# Fitting an antibody to the sulfur carrier subunit of molybdopterin synthase

How can one binder cover greasy side chains while satisfying the charges and polar groups beside them? That is the problem at this site on the molybdopterin synthase sulfur carrier subunit from Enterobacterales, where aromatic and aliphatic residues lie among acids, bases and amides. Burying the first kind is usually favorable, but burying the second without a partner has a cost.

Target sequence: MVKVSLPRQFMSYTDLIGDFESQGTTIQSVLGELVDTYPFLKVQLYNNDRALRNFVNLFVNEQMEVNLSASIPSCSRIKIIVAVAGG

Starting antibody Fv: VH: DVQLQESGPGLVKPSQSLSLTCSVTGYSSTSDDVWSWIRQFPGNKLEWMGYITSKGLEKFNPSLKSRFSITRDTSKNQFFLKLNSVTTEDTATYYCTRIDFSESYGDFWGQGTSVTVSS VL: DIQLTQTTSSLSASLGDRVTISCRASQDIFLTMNWYQQKPDGTVKLLIYYGDELASGVPSRFTASGSGRDYSLAISNLEQEDIATYFCQQILTLPPTFGGGTKLEIK

Structure prediction before any mutation:
């Protein structure tokens, strides 16, 4: 199971108490399961071109990741961070 | 394309329940849809009341506490508002909305129905 | 709750003008601002979502910008059909909240 940690700003649109759990094997498939479950997160994560919004950052096992097609181990943690205002 | 129409009583007495129906036509079903109620008070102030997702997740404005509920009948393409224990402060125009998260963020509103709460 | 302030409640302009409607949030909202048009008959349309994305079927003379707390909607080449009240809405947190509206009239 891949675990996804959401920023506090996103939690109000979910019924999660903790992390989201997914059986996806790529970042794209894990995030796909997330937004299928919580439709409002789709607008928060993606622009109209299906790319991550500029203020959204992903860390996979503590390393910043930009390639959504990357395969990830089943024990992985994805951390979603919305950048703090500053620019 | 997608059309929403609110229906229900225009006048409700204080302490009673308000029930409204939203009927949807021209819709192709998706798993990403969100159904909501928004009201507009005299003086133009808009208030989001709550939503239900196609998977049944419900979110409500805390200002409504436990007075407000949404239900839906997918076989009739309808969803419903119930607001209990109304007061004159619930006098408003009530809109139903549907958010389509397909290719672009599509936000569709009904025409609105006026509800007066008065003795 | 996040408060949105539209300090201009009413605005008059001439056909062909460019007008700007402002909205200030009580905290940073990270571009999660929508803009709506409400016609005099009460019909409501989404114009702009997530800061600057044009909704389907909306003319390109509508544009939006902003960051942090401060957001604006611009209408270029003003037309008669633009007589309406314009509302901002934040969707960063529940409950989504709206500004008080700016009524646009054509003189």
């Amino acid at each position: 199971m891949v675990k996804v940690s959401l920023p506090r700003q996103f939690m109000s649109y979910t019924d999660l108490i903790g992390d989201f759990e997914s059986q996806g094997t790529t970042i794209q498939s894990v995030l796909g399961e997330l937004v299928d479950t919580y439709p409002f997160l789709k607008v928060q994560l993606y622009n109209n071109d299906r790319a991550l919004r500029n203020f959204v950052n992903l860390f996979v096992n503590e390393q910043m990741e930009v390639n959504l097609s990357a395969s990830i181990p089943s024990c992985s943690r994805i951390k979603i961070i919305v950048a703090v205002a500053g620019g | 394309d997608v059309q929403l129409q609110e229906s229900g009583p225009g006048l409700v007495k204080p302490s009673q329940s308000l029930s409204l129906t939203c009927s949807v036509t021209g819709y192709s079903s998706t798993s990403d849809d969100v159904w909501s109620w928004i009201r507009q008070f005299p003086g133009n102030k808009l208030e989001w009341m709550g939503y239900i997702t196609s998977k049944g997740l419900e979110k409500f404005n805390p200002s409504l506490k436990s007075r407000f509920s949404i239900t839906r009948d997918t076989s009739k393409n309808q969803f419903f508002l119930k607001l209990n224990s109304v007061t004159t402060e619930d006098t408003a125009t009530y809109y139903c909305t549907r958010i389509d998260f397909s290719e672009s963020y599509g936000d569709f509103w009904g025409q609105g129905t006026s509800v007066t709460v008065s003795s | 709750d996040i408060q949105l302030t539209q300090t201009t409640s009413s605005l008059s302009a001439s056909l062909g003008d460019r007008v700007t409607i402002s909205c200030r949030a009580s905290q940073d909202i990270f571009l999660t601002m929508n803009w709506y048009q409400q016609k005099p008959d009460g019909t409501v349309k989404l114009l702009i979502y997530y800061g600057d994305e044009l909704a389907s079927g909306v003319p390109s003379r509508f544009t939006a910008s902003g960051s942090g707390r401060d957001y604006s909607l611009a209408i270029s080449n003003l037309e008669q059909e633009d007589i309406a009240t314009y509302f901002c809405q934040q969707i960063l947190t529940l409950p989504p909240t709206f500004g008080g509206g700016t009524k646009l009239e054509i003189k």

All structures and outcomes here are computed predictions, untested by experiment. Residues marked H: or L: belong to the antibody's heavy or light chain, numbered sequentially along each, and unprefixed residues belong to the target. Each mutant is made from the best design so far and compared with it, and only improvements are carried forward.

## The heavy chain's central face and rim

Does H:Tyr51Val + H:Ile99Met help or harm binding?

Result: It is predicted to harm it. In the starting design, H:Tyr51 in CDR-H2 lies against Tyr13 and Phe40, and H:Ile99 in CDR-H3 also meets Phe40. The mutant cannot be placed confidently on the target. Disturbing the cover over these rings is a plausible cause, though either substitution could be responsible.

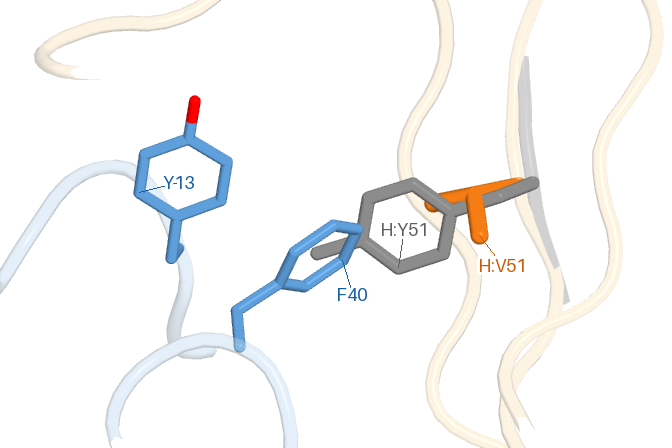
H:Tyr51Val near Tyr13 and Phe40, with the old side chain gray, the new one orange and target residues blue. Each close-up shows one of several predicted models, with close polar atoms joined by dashes; the text goes by what most predictions agree on, which may be fewer bonds.

What does H:Asp32Glu do to target engagement?

Result: Probably nothing, by prediction. Either acid at this CDR-H1 position forms a salt bridge with Lys42 while sitting near the like charge of Asp36. Although Asp36 gains a hydrogen bond from H:Ser31 and a salt bridge from H:Lys55, these bring no net benefit, and the starting design stays.

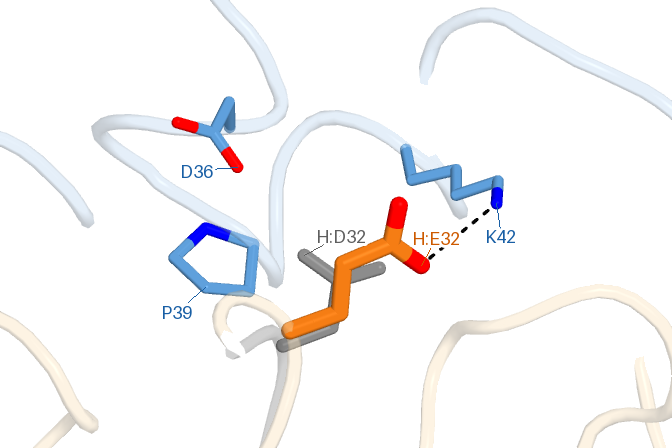
H:Asp32Glu with Asp36, Pro39 and Lys42.

## Around Gln9 and Arg53

Is L:Thr32Asn + L:Thr93Ile likely to be harmful?

Result: No, it is predicted to be beneficial, and both substitutions are kept. In CDR-L1, L:Asn32 only grazes Gln44, as threonine did. In CDR-L3, L:Thr93 brushed Ser12 and Tyr13, whereas the larger isoleucine rests on Gln9. Elsewhere, L:Glu53 gains a salt bridge with Arg53 while H:Asp32 loses its bridge to Lys42. The added packing may help, but the pair must share the credit.

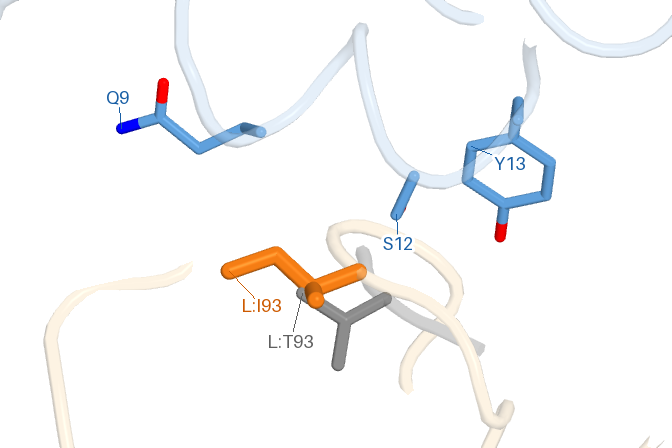
L:Thr93Ile beside Gln9, Ser12 and Tyr13.

What is the binding consequence of H:Thr53Ile + L:Tyr50Phe?

Result: Reduced predicted binding. Position H:53 in CDR-H2 contacts Pro39 either way. In CDR-L2, L:Phe50 keeps tyrosine's contact with Arg53 and adds Val43 and Phe55, but L:Ile93 comes off Gln9. Each substitution removes a hydroxyl, which may matter on this partly polar surface, though the contacts do not settle the cause.

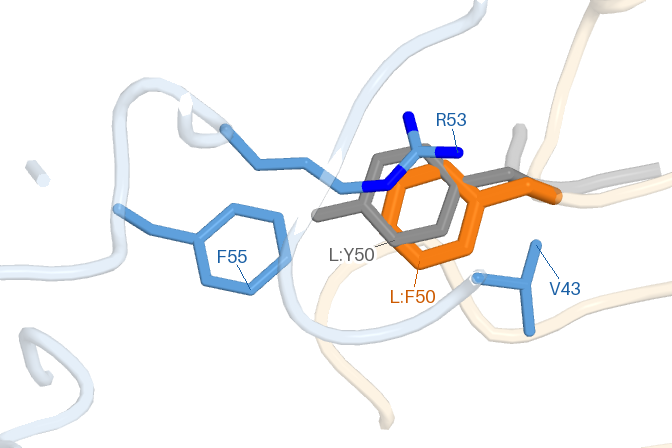
L:Tyr50Phe among Val43, Arg53 and Phe55.

## The heavy chain over Pro39 and Phe40

Would H:Phe101Leu tighten or loosen the grip on the target?

Result: Tighten it, according to the prediction, so leucine is carried forward. This CDR-H3 residue still covers Pro39 and Phe40 and keeps its backbone hydrogen bond to Lys42. Around it, H:Asp32 regains its salt bridge, H:Lys55 settles against Pro39, and H:Tyr105 reaches Phe40. A smaller hydrophobic side chain may let its neighbors seat more closely.

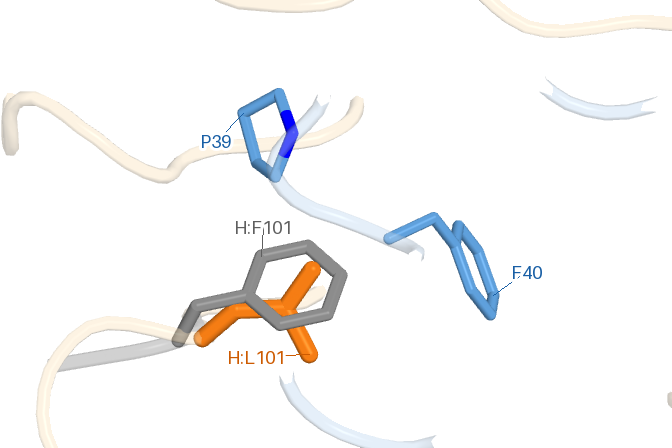
H:Phe101Leu at Pro39 and Phe40.

Is H:Val34Trp a help or a hindrance?

Result: A severe hindrance to predicted binding. Both valine and tryptophan at this CDR-H1 position touch Phe40, so the large indole finds no new partner, and H:Lys55 loses contact with Pro39. The space probably suits a compact side chain, with extra bulk displacing the neighbors.

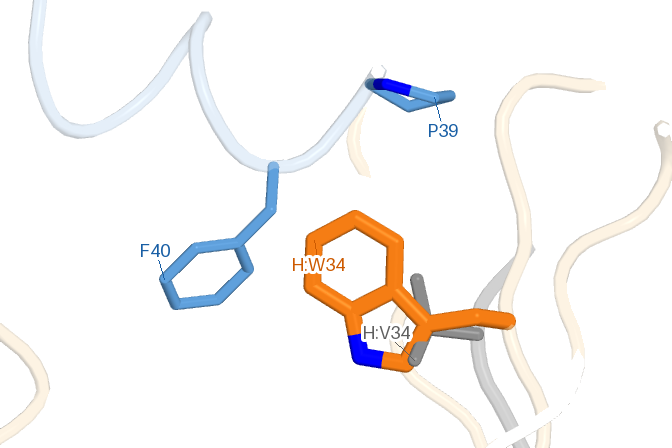
H:Val34Trp next to Pro39 and Phe40.

How does H:Tyr51Asn affect engagement?

Result: Predicted engagement is much weaker, and no reliable bound arrangement emerges. This time the tyrosine is replaced alone. A short, polar amide presumably cannot cover Tyr13 and Phe40 as its ring does. The earlier valine mutant also lacked that ring, consistent with a need for a broad aromatic surface here.

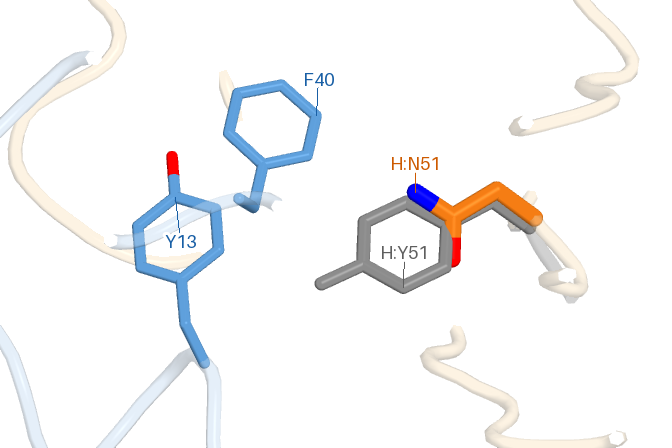
H:Tyr51Asn laid onto the earlier design's pose, with Tyr13 and Phe40.

Should we expect H:Lys55Asp + H:Ile99Val to do harm?

Result: Yes, a great deal, in the model. H:Lys55 in CDR-H2 was hydrogen bonding to the backbone of Asp36 and leaning on Pro39, while H:Ile99 touched Phe40. The mutant's position on the target becomes uncertain. Aspartate would bring negative charge near Asp36, and valine would offer Phe40 less surface, but these possible costs cannot be separated.

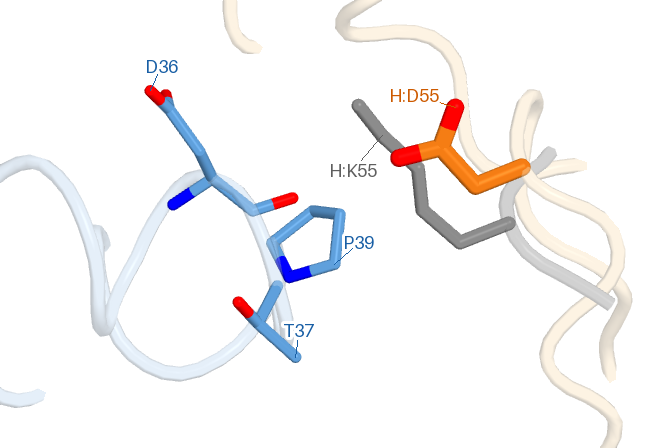
H:Lys55Asp near Asp36, Thr37 and Pro39.

## The light-chain loops and their heavy-chain neighbors

What follows for binding from L:Phe30Leu + L:Leu92Asp?

Result: Greatly reduced predicted binding. In CDR-L1, L:Phe30 spans Phe55, Val82 and Ala83. Leucine trades Ala83 for Val84 and makes a backbone hydrogen bond to Arg53. In CDR-L3, L:Asp92 stays against Gln9 but lacks the backbone hydrogen bond that L:Leu92 made to Gln44. The salt bridge from L:Glu53 to Arg53 also disappears. The lost ring, the new charge or their combination could be to blame.

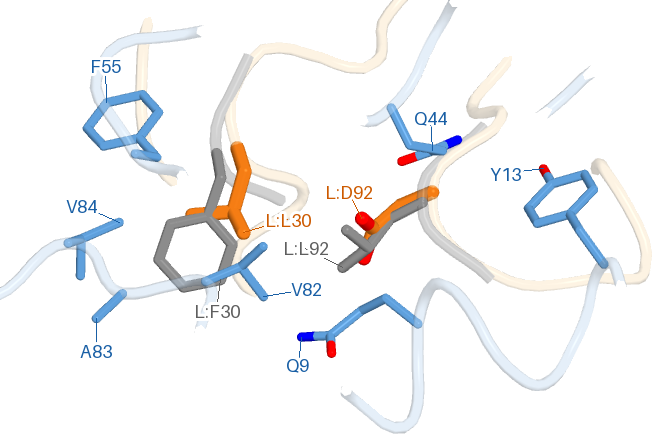
L:Phe30Leu + L:Leu92Asp with Gln9, Tyr13, Gln44, Phe55, Val82, Ala83 and Val84.

Does the grip tighten or loosen with L:Asn32Met + L:Leu94Ile?

Result: It is expected to loosen. Methionine packs against Val43 and Gln44, where asparagine scarcely reached Gln44. In CDR-L3, L:Ile94 preserves leucine's contacts with Ser12 and Tyr13, including the backbone hydrogen bond to Ser12. However, L:Phe30 leaves Ala83, H:Lys55 leaves Pro39, and L:Glu53 loses its salt bridge. Local packing may be gained at the expense of the wider fit.

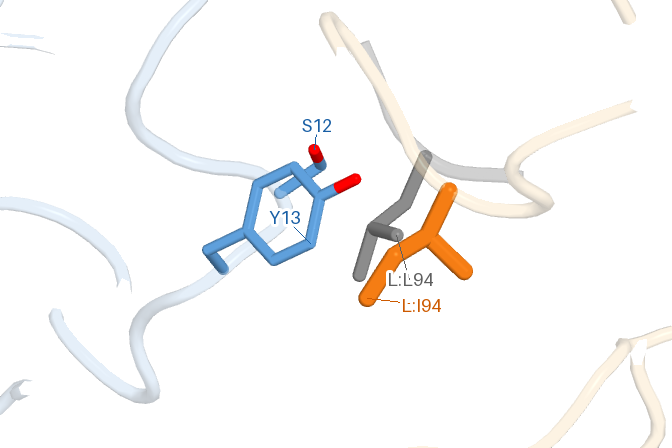
L:Leu94Ile against Ser12 and Tyr13.

Does H:Ser104Thr + L:Ile91Thr help or harm?

Result: Neither, really, in the prediction, so it is not adopted. H:Ser104 in CDR-H3 just skims Asn48, and threonine makes no lasting contact. Position L:91 in CDR-L3 hydrogen bonds to Tyr13 and Gln44 through its backbone, which may explain why a different side chain is tolerated. H:Lys55 slips off Pro39 and H:Tyr105 off Phe40 without evident cost.

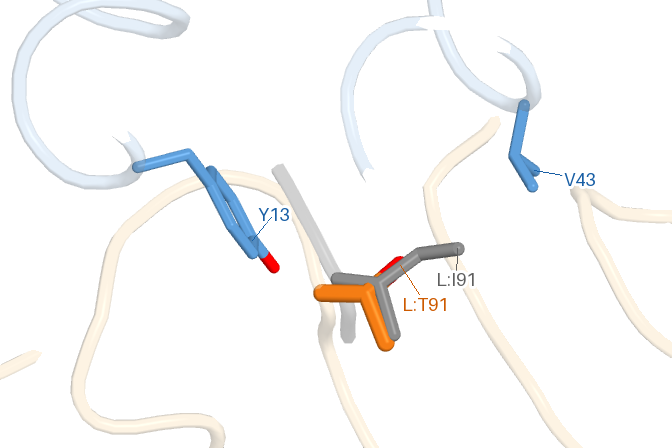
L:Ile91Thr with Tyr13 and Val43.

What happens to engagement with H:Glu103Gly + L:Leu92Asp?

Result: It is predicted to strengthen, and both substitutions are kept. Neither residue at H:103 in CDR-H3 holds a steady target contact. L:Asp92 retains the Gln9 contact and, this time, the backbone hydrogen bond to Gln44. Arg53 exchanges its salt bridge with L:Glu53 for hydrogen bonds with L:Asn32 and the backbone of L:Leu31.

Glycine might act indirectly, through loop flexibility or charge removal, but neither substitution is isolated. Aspartate is evidently acceptable here, which shifts suspicion for the earlier loss toward L:Phe30Leu.

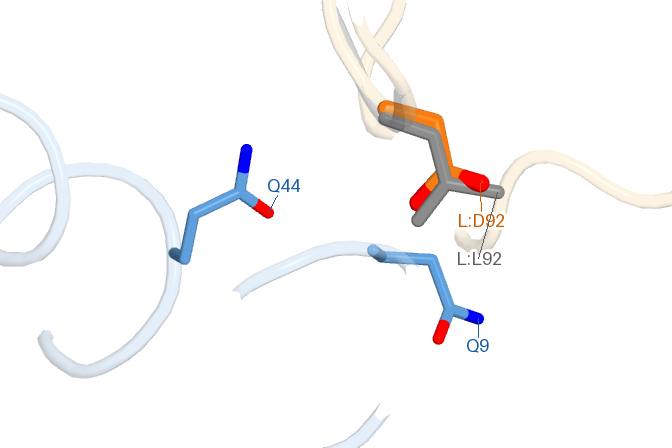
L:Leu92Asp beside Gln9 and Gln44.

Is L:Pro96Met likely to hurt binding?

Result: No, it is predicted to help, and it joins the best design so far. Proline in CDR-L3 makes only a glancing contact with Tyr13, whereas methionine reaches Phe40. A long, flexible, nonpolar side chain plausibly fills space beside that ring, outweighing the loss of L:Asp92's backbone hydrogen bond to Gln44.

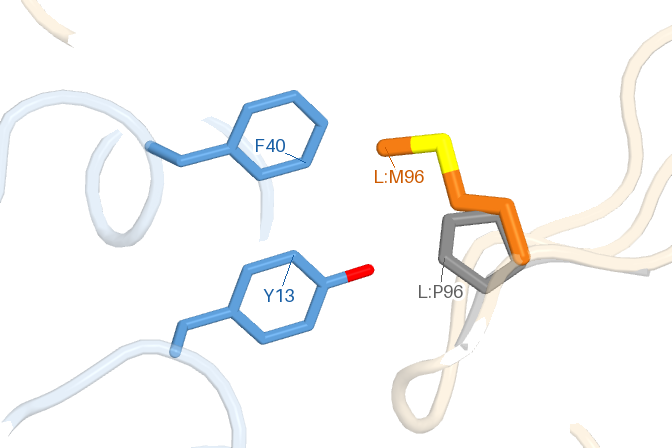
L:Pro96Met near Tyr13 and Phe40.

How does binding respond to H:Leu101Ile?

Result: Predicted binding is essentially unaltered, and leucine stays. Isoleucine keeps Pro39, exchanges Phe40 for Val43 and gives up the backbone hydrogen bond to Lys42. H:Tyr105 picks up Phe40, perhaps compensating. Either aliphatic isomer seems to fit.

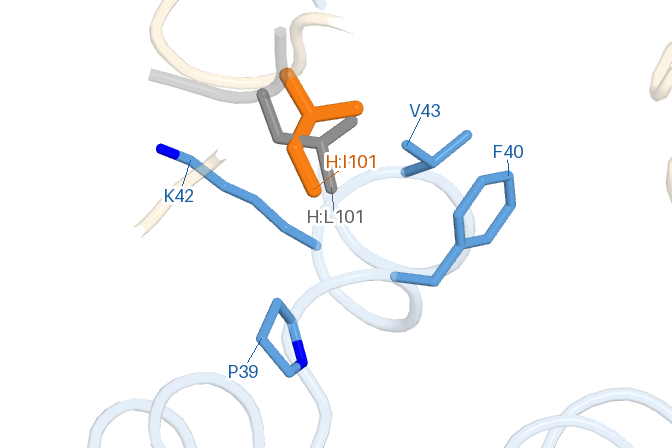
H:Leu101Ile among Pro39, Phe40, Lys42 and Val43.

Would H:Lys59Glu + L:Phe30Leu tighten or loosen the hold?

Result: Loosen it, by prediction. H:Lys59 in CDR-H2 hydrogen bonds to the backbones of Ser12 and Thr14 and lies along Tyr13 and Thr14. Glutamate, which cannot donate such bonds, only skirts this stretch and the acidic Asp15. L:Leu30 keeps Phe55, Val82 and Val84 but loses Ala83, while L:Leu31 loses Arg53 and Phe55. Both mutants carrying L:Phe30Leu fare worse, although it is never tested alone.

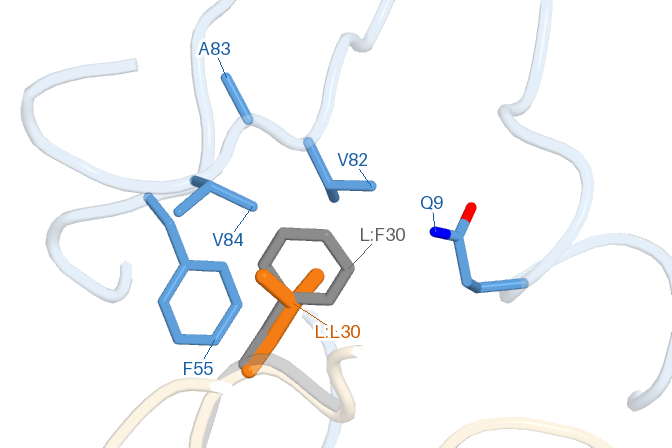
L:Phe30Leu with Gln9, Phe55, Val82, Ala83 and Val84.

## The whole interface

The best design overall carries H:Phe101Leu + H:Glu103Gly + L:Thr32Asn + L:Leu92Asp + L:Thr93Ile + L:Pro96Met. Its predicted binding is far better than the starting design's, and its interface is modelled with confidence.

Final sequence: VH: DVQLQESGPGLVKPSQSLSLTCSVTGYSSTSDDVWSWIRQFPGNKLEWMGYITSKGLEKFNPSLKSRFSITRDTSKNQFFLKLNSVTTEDTATYYCTRIDLSGSYGDFWGQGTSVTVSS VL: DIQLTQTTSSLSASLGDRVTISCRASQDIFLNMNWYQQKPDGTVKLLIYYGDELASGVPSRFTASGSGRDYSLAISNLEQEDIATYFCQQIDILPMTFGGGTKLEIK

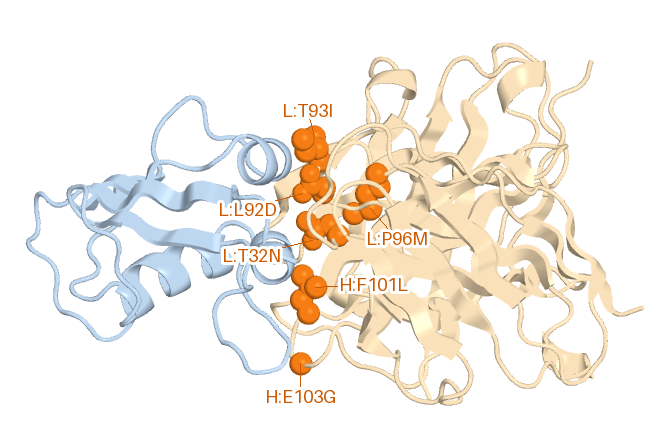
The final complex, with the target pale blue, the binder pale orange and side chains that differ from the start as orange spheres.

So what does this target want? The predictions favor well-fitted hydrophobic cover over Tyr13, Pro39 and Phe40: tyrosine at H:51, leucine or isoleucine at H:101, methionine at L:96 and a compact residue at H:34. These have the clearest support, from single substitutions. Paired substitutions suggest keeping phenylalanine at L:30 over Phe55 and Val82 to Val84, and isoleucine at L:93 against Gln9.

Around this core, the favored design supplies polar partners. An acid at H:32 pairs with Lys42, lysine at H:59 donates hydrogen bonds to the target's backbone, and L:Asn32 and the CDR-L1 backbone meet Arg53. The backbones of L:91 and L:94 hold Tyr13, Gln44 and Ser12, and seem to allow some side-chain variation.

The predictions argue against great bulk at H:34 and small replacements at H:51, and more tentatively against acids at H:55 or H:59, near Asp36 and Asp15. An extra hydrophobic contact is no guarantee of progress, so judge each substitution by what happens to its neighbors as well.